# Editing a nanobody against an Enterococcus DUF5839 protein

The starting design was a 113-residue nanobody (VHH), modelled with all three CDRs and part of its framework against a DUF5839 family protein from Enterococcus, or possibly one domain of it. Structures and changes in binding alike were computed, not measured.

Target: NLTNHKIQKNELLNKLYPENAIKAHFGDANHMYSWFIPKRFRGKINAGDQVKVLNRNSTDVVMITDIYVEDEDIIKYMKPVIKLVNKNKGTRGAS

Starting design: QVQLVESGGGLVQPGRSLRLSCAASGYTDDIGFMAWYRQAPGKQRELVASIFEEVYTDYADSVKGRFTISRDNGKNTVYLQMNSLKPEDTAVYYCNVDDDDYWGQGTQVTVSS

Computed backbone of the complex, before any changes:
Amino acid sequence: NLTNHKIQKNELLNKLYPENAIKAHFGDANHMYSWFIPKRFRGKINAGDQVKVLNRNSTDVVMITDIYVEDEDIIKYMKPVIKLVNKNKGTRGAS
Amino acid sequence: QVQLVESGGGLVQPGRSLRLSCAASGYTDDIGFMAWYRQAPGKQRELVASIFEEVYTDYADSVKGRFTISRDNGKNTVYLQMNSLKPEDTAVYYCNVDDDDYWGQGTQVTVSS
Repeated sequence: NLTNHKIQKNELLNKLYPENAIKAHFGDANHMYSWFIPKRFRGKINAGDQVKVLNRNSTDVVMITDIYVEDEDIIKYMKPVIKLVNKNKGTRGAS
Repeated sequence: QVQLVESGGGLVQPGRSLRLSCAASGYTDDIGFMAWYRQAPGKQRELVASIFEEVYTDYADSVKGRFTISRDNGKNTVYLQMNSLKPEDTAVYYCNVDDDDYWGQGTQVTVSS
């Protein structure tokens, strides 16, 4: 019942918003790290956005440089984006 | 209004177990991220365990293998099963939702012989 509806919704979401990972950096650092984009945030973030992520024993704000499609076998070992930041600062792809 | 109510703390001897509960109410959106933090006197609040979308769990190194976070499916209640308690686990434990800067009163856990 509800499980079947969730499966159909997830398949549609993956078709519309296939990017499931970000590359991002902390502050002004040059090193790039990756995080998983949970379904609740698919289609809602872009390169140049800031998001909050889960790290080992912490939560941190990162600056997104790229969004991309990562293998689901790798995704399941990645830590997630947990919160959108800077939604109040500007237009994301709109006028 | 939103409200976080922690319970289940107490005074226990080392090696014993406690189970903490946190009820979150007043939230209108689905909650994705829930976590347990703790704060010992004179120390910074630290992340102990987190669960995202009922599936993605993570733990501080100091508690891994001893503590288990869980939540009811679709409910705004999070639990922390704390086994093999040590004196260094003594702290006030707080639940947290979506990593917001809003905190309840917490529940005291004291592990002492």

Numbering is sequential along each chain, not an antibody scheme. The binder's Phe33, Phe52 and Tyr56 covered a largely hydrophobic surface that included the target's Phe36, Pro38, Pro80 and Ile82. Around it, the binder's Glu53, Asp58, Asp61, Asp99 and Asp100 formed salt bridges with the target's Arg40, Lys79, Arg56, Lys52 and Lys83, respectively. Framework Leu47 lay against target Asn57 and Ser58.

Each mutant was built on and compared with the best design so far, called the reference. Residues belong to the binder unless marked as the target's.

## F33N, F52W and D99H

Phe33 in CDR1 rested on target Ile82, and Phe52 in CDR2 on target Pro38, Arg40, Pro80 and Ile82. Asp99 in CDR3 lay against target Lys52 and Thr59, with a salt bridge to the first and a hydrogen bond to the second. Replacing all three was predicted to be damaging. No reliable pose emerged, and no single edit could be blamed.

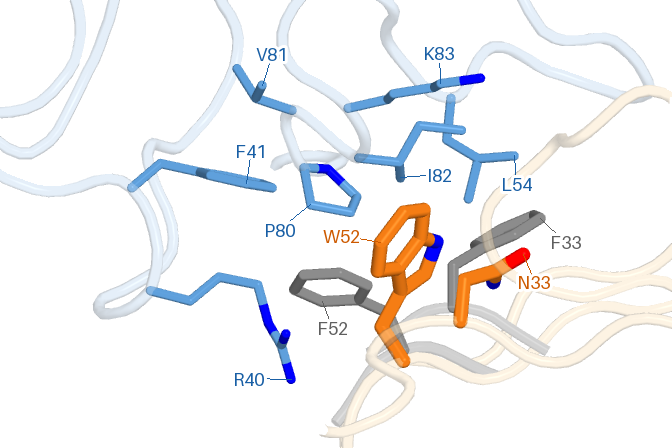
F52W and F33N laid onto the reference pose near target Arg40, Pro80 and Ile82, with old side chains gray, new ones orange and target residues blue. Each close-up shows one of several predicted models, with close polar atoms joined by dashes; the text counts only contacts that most of the models share.

## F52I

This edit exchanged the ring lying on target Pro38, Arg40, Pro80 and Ile82 for a branched aliphatic group. It was predicted to be damaging, and the binder could not be placed with confidence. Hydrophobicity alone was evidently not enough; branching next to the backbone may have fitted poorly.

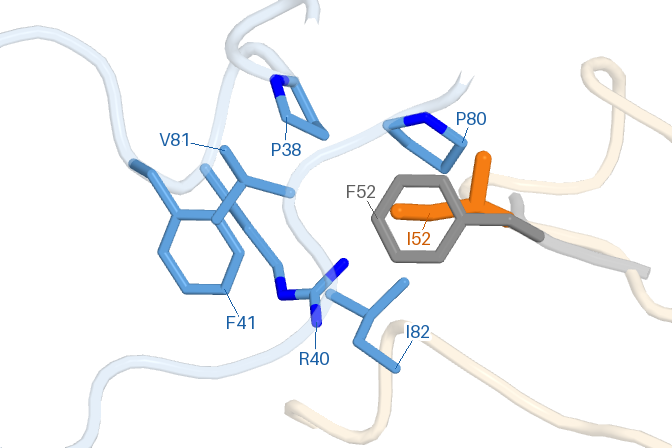
F52I beside target Pro38, Arg40, Pro80 and Ile82.

## F52N

The same ring, spanning the target's prolines, Arg40 and Ile82, became a small polar amide. This was predicted to be tolerated, with about the same binding, and the reference stayed.

The pose shifted, leaving Asn52 only grazing target Phe36. Phe33 reached target Pro80, and Tyr56 reached target Leu54 and Lys79, perhaps compensating. Asp30 lost its backbone hydrogen bond to target Arg40, Leu47 left target Ser58, and Asp61 lost target Arg56.

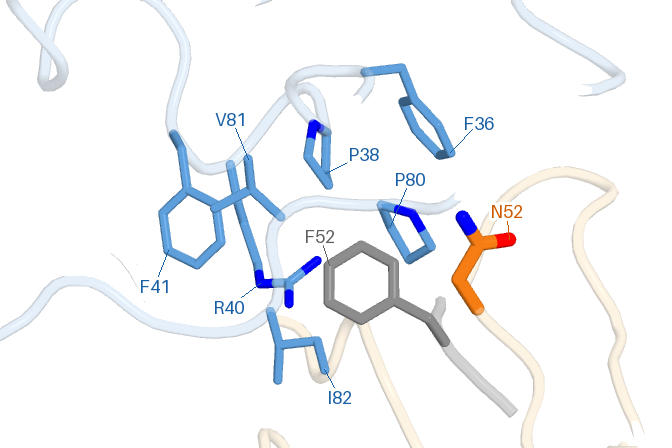
F52N with target Phe36, Pro38, Arg40 and Pro80.

## D58K and D99Q

Asp58 in CDR2 paired with target Lys79, while Asp99 bonded to target Lys52 and Thr59. The prediction for reversing one charge and removing the other was damaging, with no dependable pose. A lysine facing target Lys79 could have been repelled, although that edit was not tested alone.

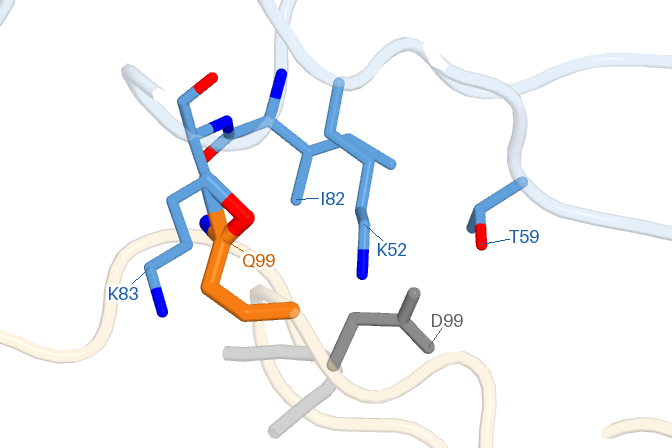
D99Q near target Lys52 and Thr59.

## D30T, F52L and D99E

Asp30 in CDR1 made a backbone hydrogen bond with target Arg40, Phe52 covered the target's Pro38 and Pro80, and Asp99 paired with target Lys52. Together the edits were predicted to be damaging. The binding mode became uncertain even though position 52 stayed hydrophobic and position 99 acidic, so the cause remained unresolved.

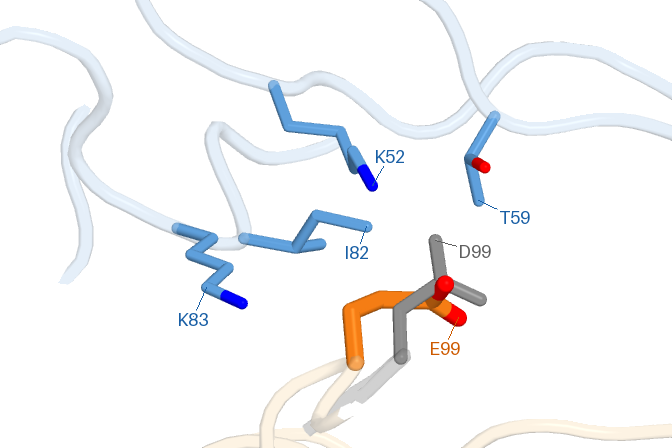
D99E beside target Lys52, Thr59 and Ile82.

## G32Q, F33N and Y56Q

Gly32 in CDR1 brushed target Arg40, Phe33 met target Ile82, and Tyr56 in CDR2 leaned on target Phe36. Putting amides at all three sites was predicted to be damaging and gave no trustworthy complex. Losing both rings may have left too little nonpolar surface against the target.

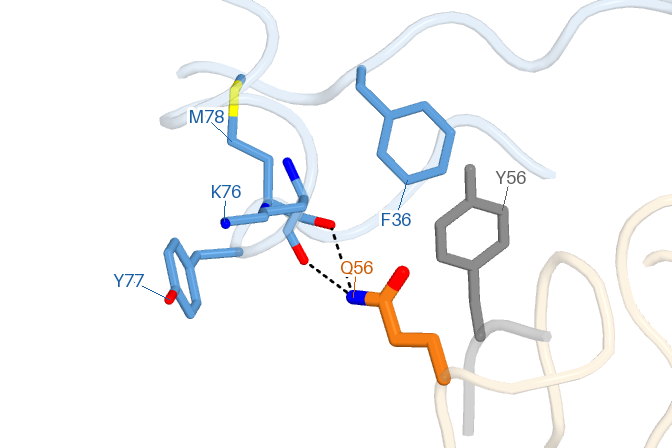
Y56Q near target Phe36 and Met78.

## Y56D and D99N

Tyr56 contacted target Phe36, and Asp99 bonded to target Lys52 and Thr59. This mutant, too, was predicted to be damaging, and its placement was unclear. A carboxylate is a poor partner for a phenyl ring, which may have mattered, but the edits were not separated.

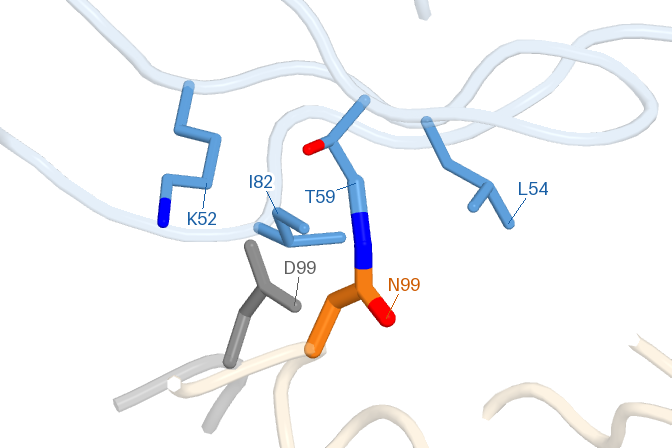
D99N with target Lys52, Leu54 and Thr59.

## S50L

Ser50 in CDR2 made only marginal contact with target Leu54. Enlarging it to leucine was predicted to be damaging. No firm pose was found; although two leucines are chemically compatible, there may have been too little room.

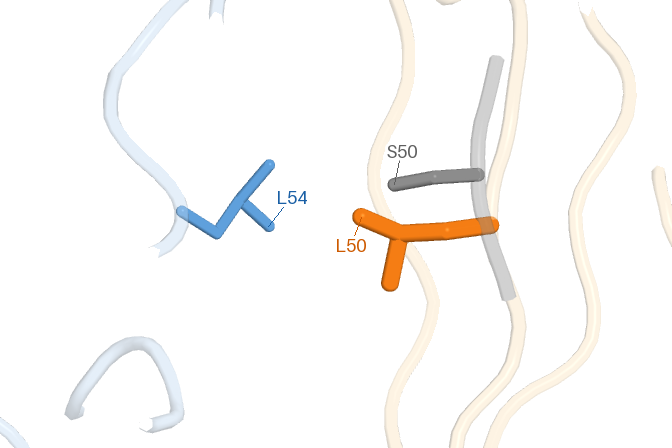
S50L beside target Leu54.

## F33E

The ring on target Ile82 was replaced by an acid. The edit was predicted to be damaging and left the binder without a convincing position. Despite the target's many lysines, this spot was nonpolar, and burying a charge there was probably costly.

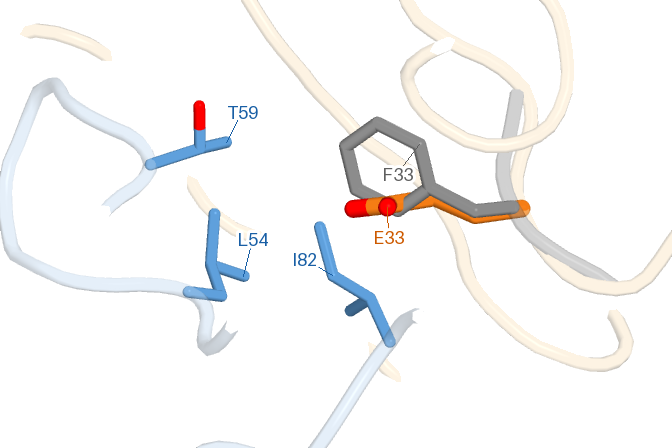
F33E laid onto the reference pose near target Leu54, Thr59 and Ile82.

## F33L, S50F and D100E

Phe33 sat on target Ile82, Ser50 skimmed target Leu54, and Asp100 in CDR3 paired with target Lys83. The combination was predicted to be damaging, with no reliable pose. Crowding at position 50 would agree with the S50L result, though either other edit could have contributed.

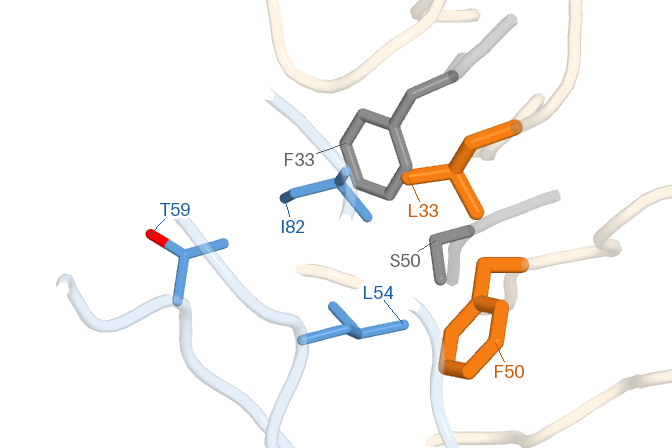
F33L and S50F near target Leu54, Thr59 and Ile82.

## F33Y, E53A and D98L

Phe33 touched target Ile82, Glu53 in CDR2 formed a salt bridge with target Arg40, and Asp98 in CDR3 lightly met target Lys83. Changing them was predicted to be damaging, and the complex was poorly defined. Removing two acids beside a basic surface was one plausible cause.

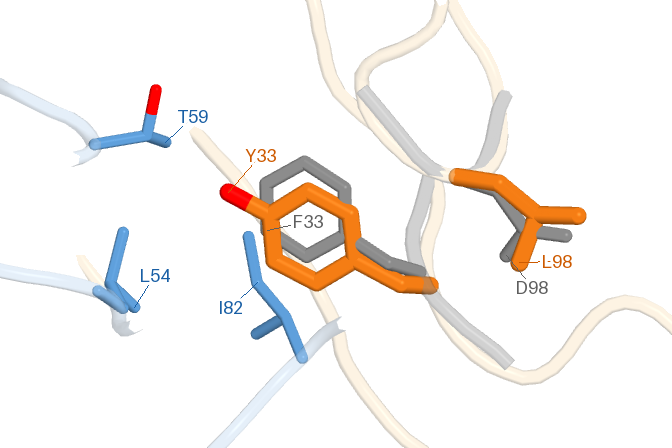
F33Y and D98L laid onto the reference pose near target Leu54 and Ile82.

## D30Q, E53Y and Y56F

Asp30 and Glu53 both engaged target Arg40, and Tyr56 lay on target Phe36. These edits were predicted to be damaging. The mutant had no dependable pose, possibly because it lacked both acids near that arginine.

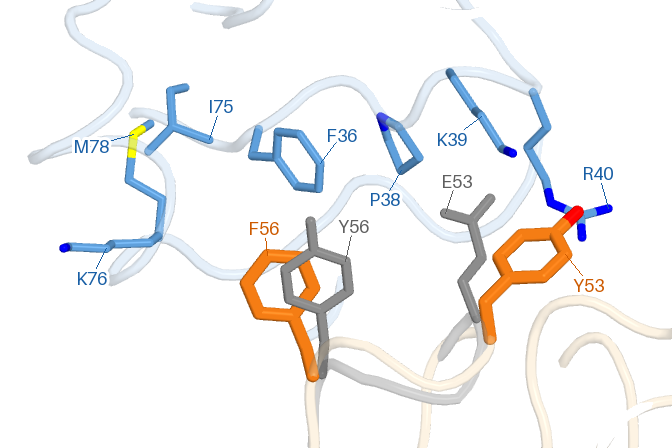
E53Y and Y56F laid onto the reference pose near target Phe36, Pro38 and Arg40.

## D99G

This edit removed the side chain that formed a salt bridge with target Lys52 and a hydrogen bond with target Thr59. It was predicted to be strongly advantageous, and the mutant became the reference.

Gly99 reached the same target residues through backbone hydrogen bonds, while Asp100 took up a salt bridge with target Lys52. Phe52 added contact with target Phe41, and Asp58 with target Leu54. Glycine's small size and conformational freedom probably let CDR3 settle more closely, with a neighbour supplying the charge.

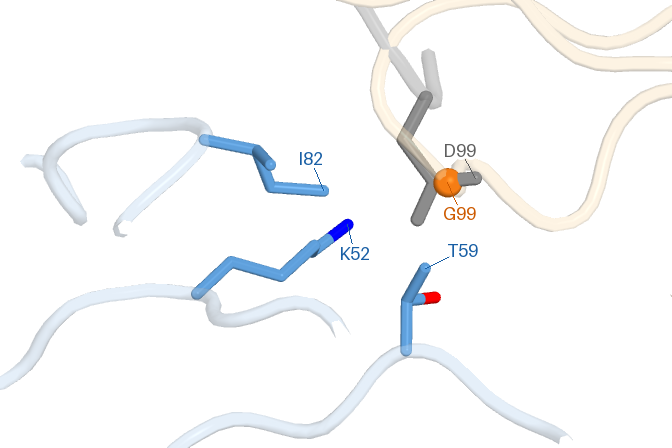
D99G beside target Lys52, Thr59 and Ile82.

## E53D, D98N and G99D

Glu53 lay along target Arg40 in a salt bridge. Asp98 touched target Lys83 and had a backbone hydrogen bond to target Lys52, and Gly99 bonded to target Lys52 and Thr59. The mutant's edits were predicted to be damaging, so the glycine design remained the reference.

Asp53 kept the salt bridge, and Asn98 only brushed target Lys83. Asp99 regained its original interactions, but Asp100 lost target Lys52 and Phe33 lost a contact it had with target Leu54. Undoing D99G was the likeliest cause.

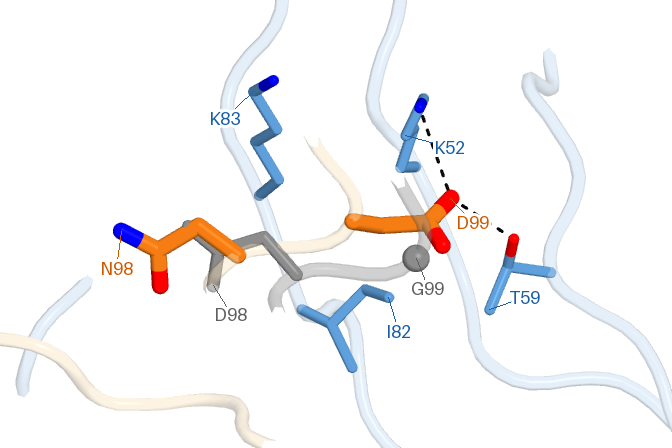
G99D and D98N near target Lys52, Thr59 and Lys83.

## E53D, V55D and D98N

Glu53 paired with target Arg40, and Asp98 contacted target Lys52 and Lys83, whereas Val55 in CDR2 had no steady partner. The set was predicted to be advantageous and was carried forward as the reference.

Asp55 lay against target Phe36, Pro38 and Lys39, forming a salt bridge with the lysine and a hydrogen bond to its backbone. Asp53 held target Arg40, while Asn98 made only light contacts. Tyr56 gained target Leu54, Lys79 and Pro80, although Phe33 left target Thr59 and Asp58 left target Leu54. Engaging target Lys39 plausibly helped, but V55D was not tested alone.

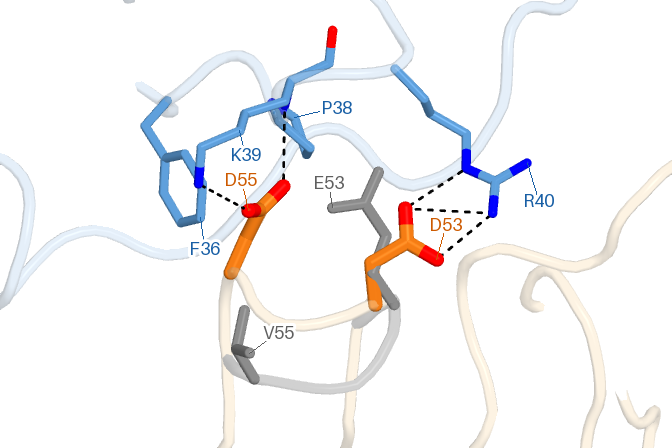
V55D and E53D with target Phe36, Pro38, Lys39 and Arg40, the old binder laid onto the new pose.

## F52L and Y56W

Phe52 now covered target Pro38, Arg40, Phe41 and Ile82, and Tyr56 covered target Phe36, Leu54, Lys79 and Pro80. Shrinking one and enlarging the other was predicted to be advantageous, giving a new reference.

Both Leu52 and Trp56 settled on target Phe36 and Pro80, with Leu52 also on target Pro38. Asp53 drew against target Arg40. Contact with target Pro38 and the hydrogen bond to the target's Lys39 backbone passed from Asp55 to Glu54, and Asp55 left target Phe36. The two new side chains may have fitted well as a pair. F52L had also appeared in a mutant predicted to be damaging, so its effect may depend on its neighbours.

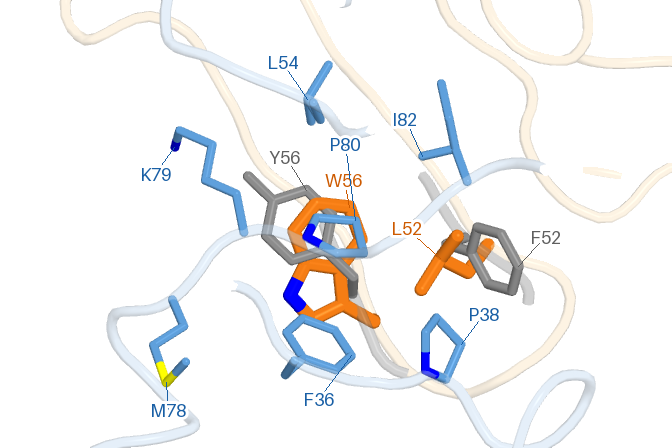
Y56W and F52L against target Phe36, Pro38 and Pro80.

## W56Y, N98D and G99D

Trp56 rested on target Phe36 and Pro80, Asn98 grazed target Lys52, Ile82 and Lys83, and Gly99 made backbone hydrogen bonds with target Lys52 and Thr59. Restoring the starting residues was predicted to be severely damaging.

Tyr56 kept the same partners, but the pose moved. Asp99 bonded to target Lys52 and Thr59 and touched target Ile82. Asp98 paired with target Arg40, which Asp53 lost, and Glu54 left target Pro38. The restored CDR3 acids may have pulled the binder away from its CDR2 contacts.

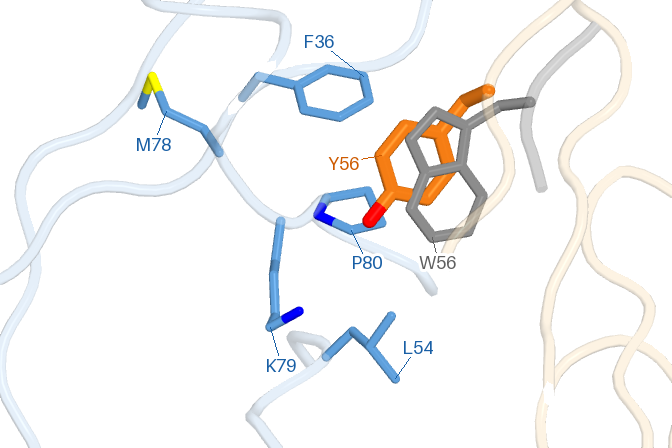
W56Y beside target Phe36, Leu54 and Pro80.

## F33H

Phe33, lying on target Leu54 and Ile82, was exchanged for a smaller, more polar ring. Binding was expected to change little, so the edit was predicted to be tolerated, and it was not carried forward. His33 kept only target Ile82, while Leu47 gained a backbone-to-backbone hydrogen bond with target Asn57. A flat, mostly uncharged ring seemed sufficient here.

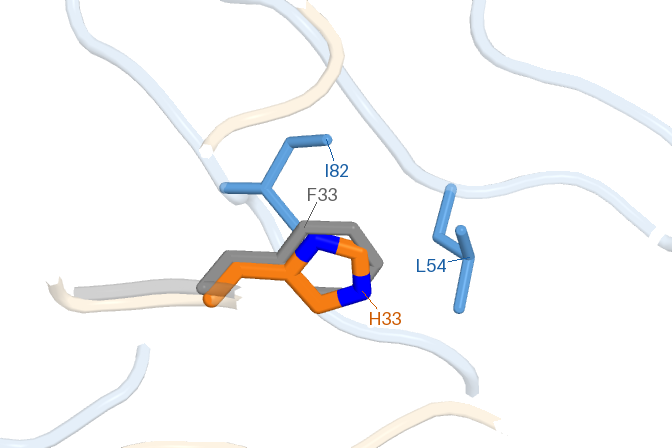
F33H next to target Leu54 and Ile82.

## G32R and D100N

Gly32 just reached target Arg40, and Asp100 formed salt bridges with target Lys52 and Lys83. This pair of edits was predicted to be highly damaging, and no credible pose remained. Both made the binder more positive opposite basic residues, a likely explanation, though their shares were unknown.

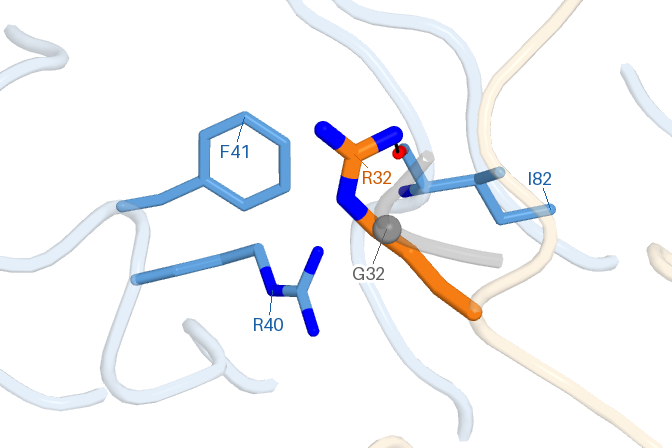
G32R near target Arg40, Phe41 and Ile82.

## The final design and the target's preferences

The best design overall carried F52L, E53D, V55D, Y56W, D98N and D99G. It was predicted to bind far better than the start, with a confidently modelled interface.

Final design: QVQLVESGGGLVQPGRSLRLSCAASGYTDDIGFMAWYRQAPGKQRELVASILDEDWTDYADSVKGRFTISRDNGKNTVYLQMNSLKPEDTAVYYCNVNGDDYWGQGTQVTVSS

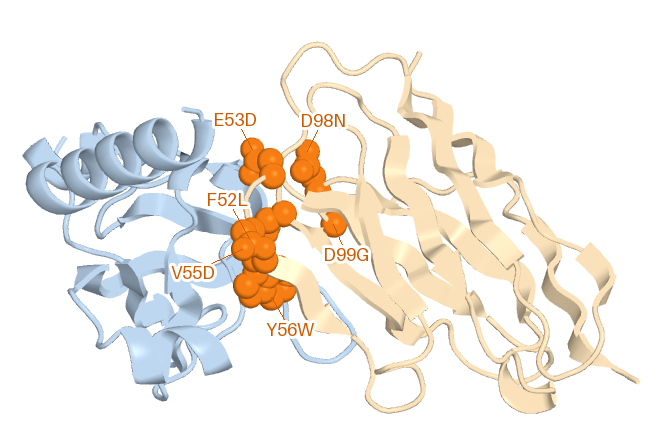
The whole final complex, with the target pale blue, the binder pale orange and side chains that differ from the start as orange spheres.

The predictions favored a hydrophobic centre ringed by acids. In the centre, Leu52 and Trp56 together covered the target's Phe36, Pro38 and Pro80, and a ring at position 33, phenylalanine or histidine, met target Ile82. At the rim, Asp53 paired with target Arg40, Asp58 with target Lys79, and Asp100 with target Lys52 and Lys83. Glu54 bonded to the target's Lys39 backbone, while Asp30 and Leu47 added backbone hydrogen bonds with target Arg40 and Asn57. The clearest single preference was glycine at position 99, where backbone contacts with target Lys52 and Thr59 served better than an aspartate's salt bridge.

The predictions argued against glutamate at position 33, leucine at 50, isoleucine at 52 and a return to aspartate at 99. On the weaker evidence of combined edits, they also disfavored stripping acids from the rim or placing positive charge opposite the target's lysines and Arg40.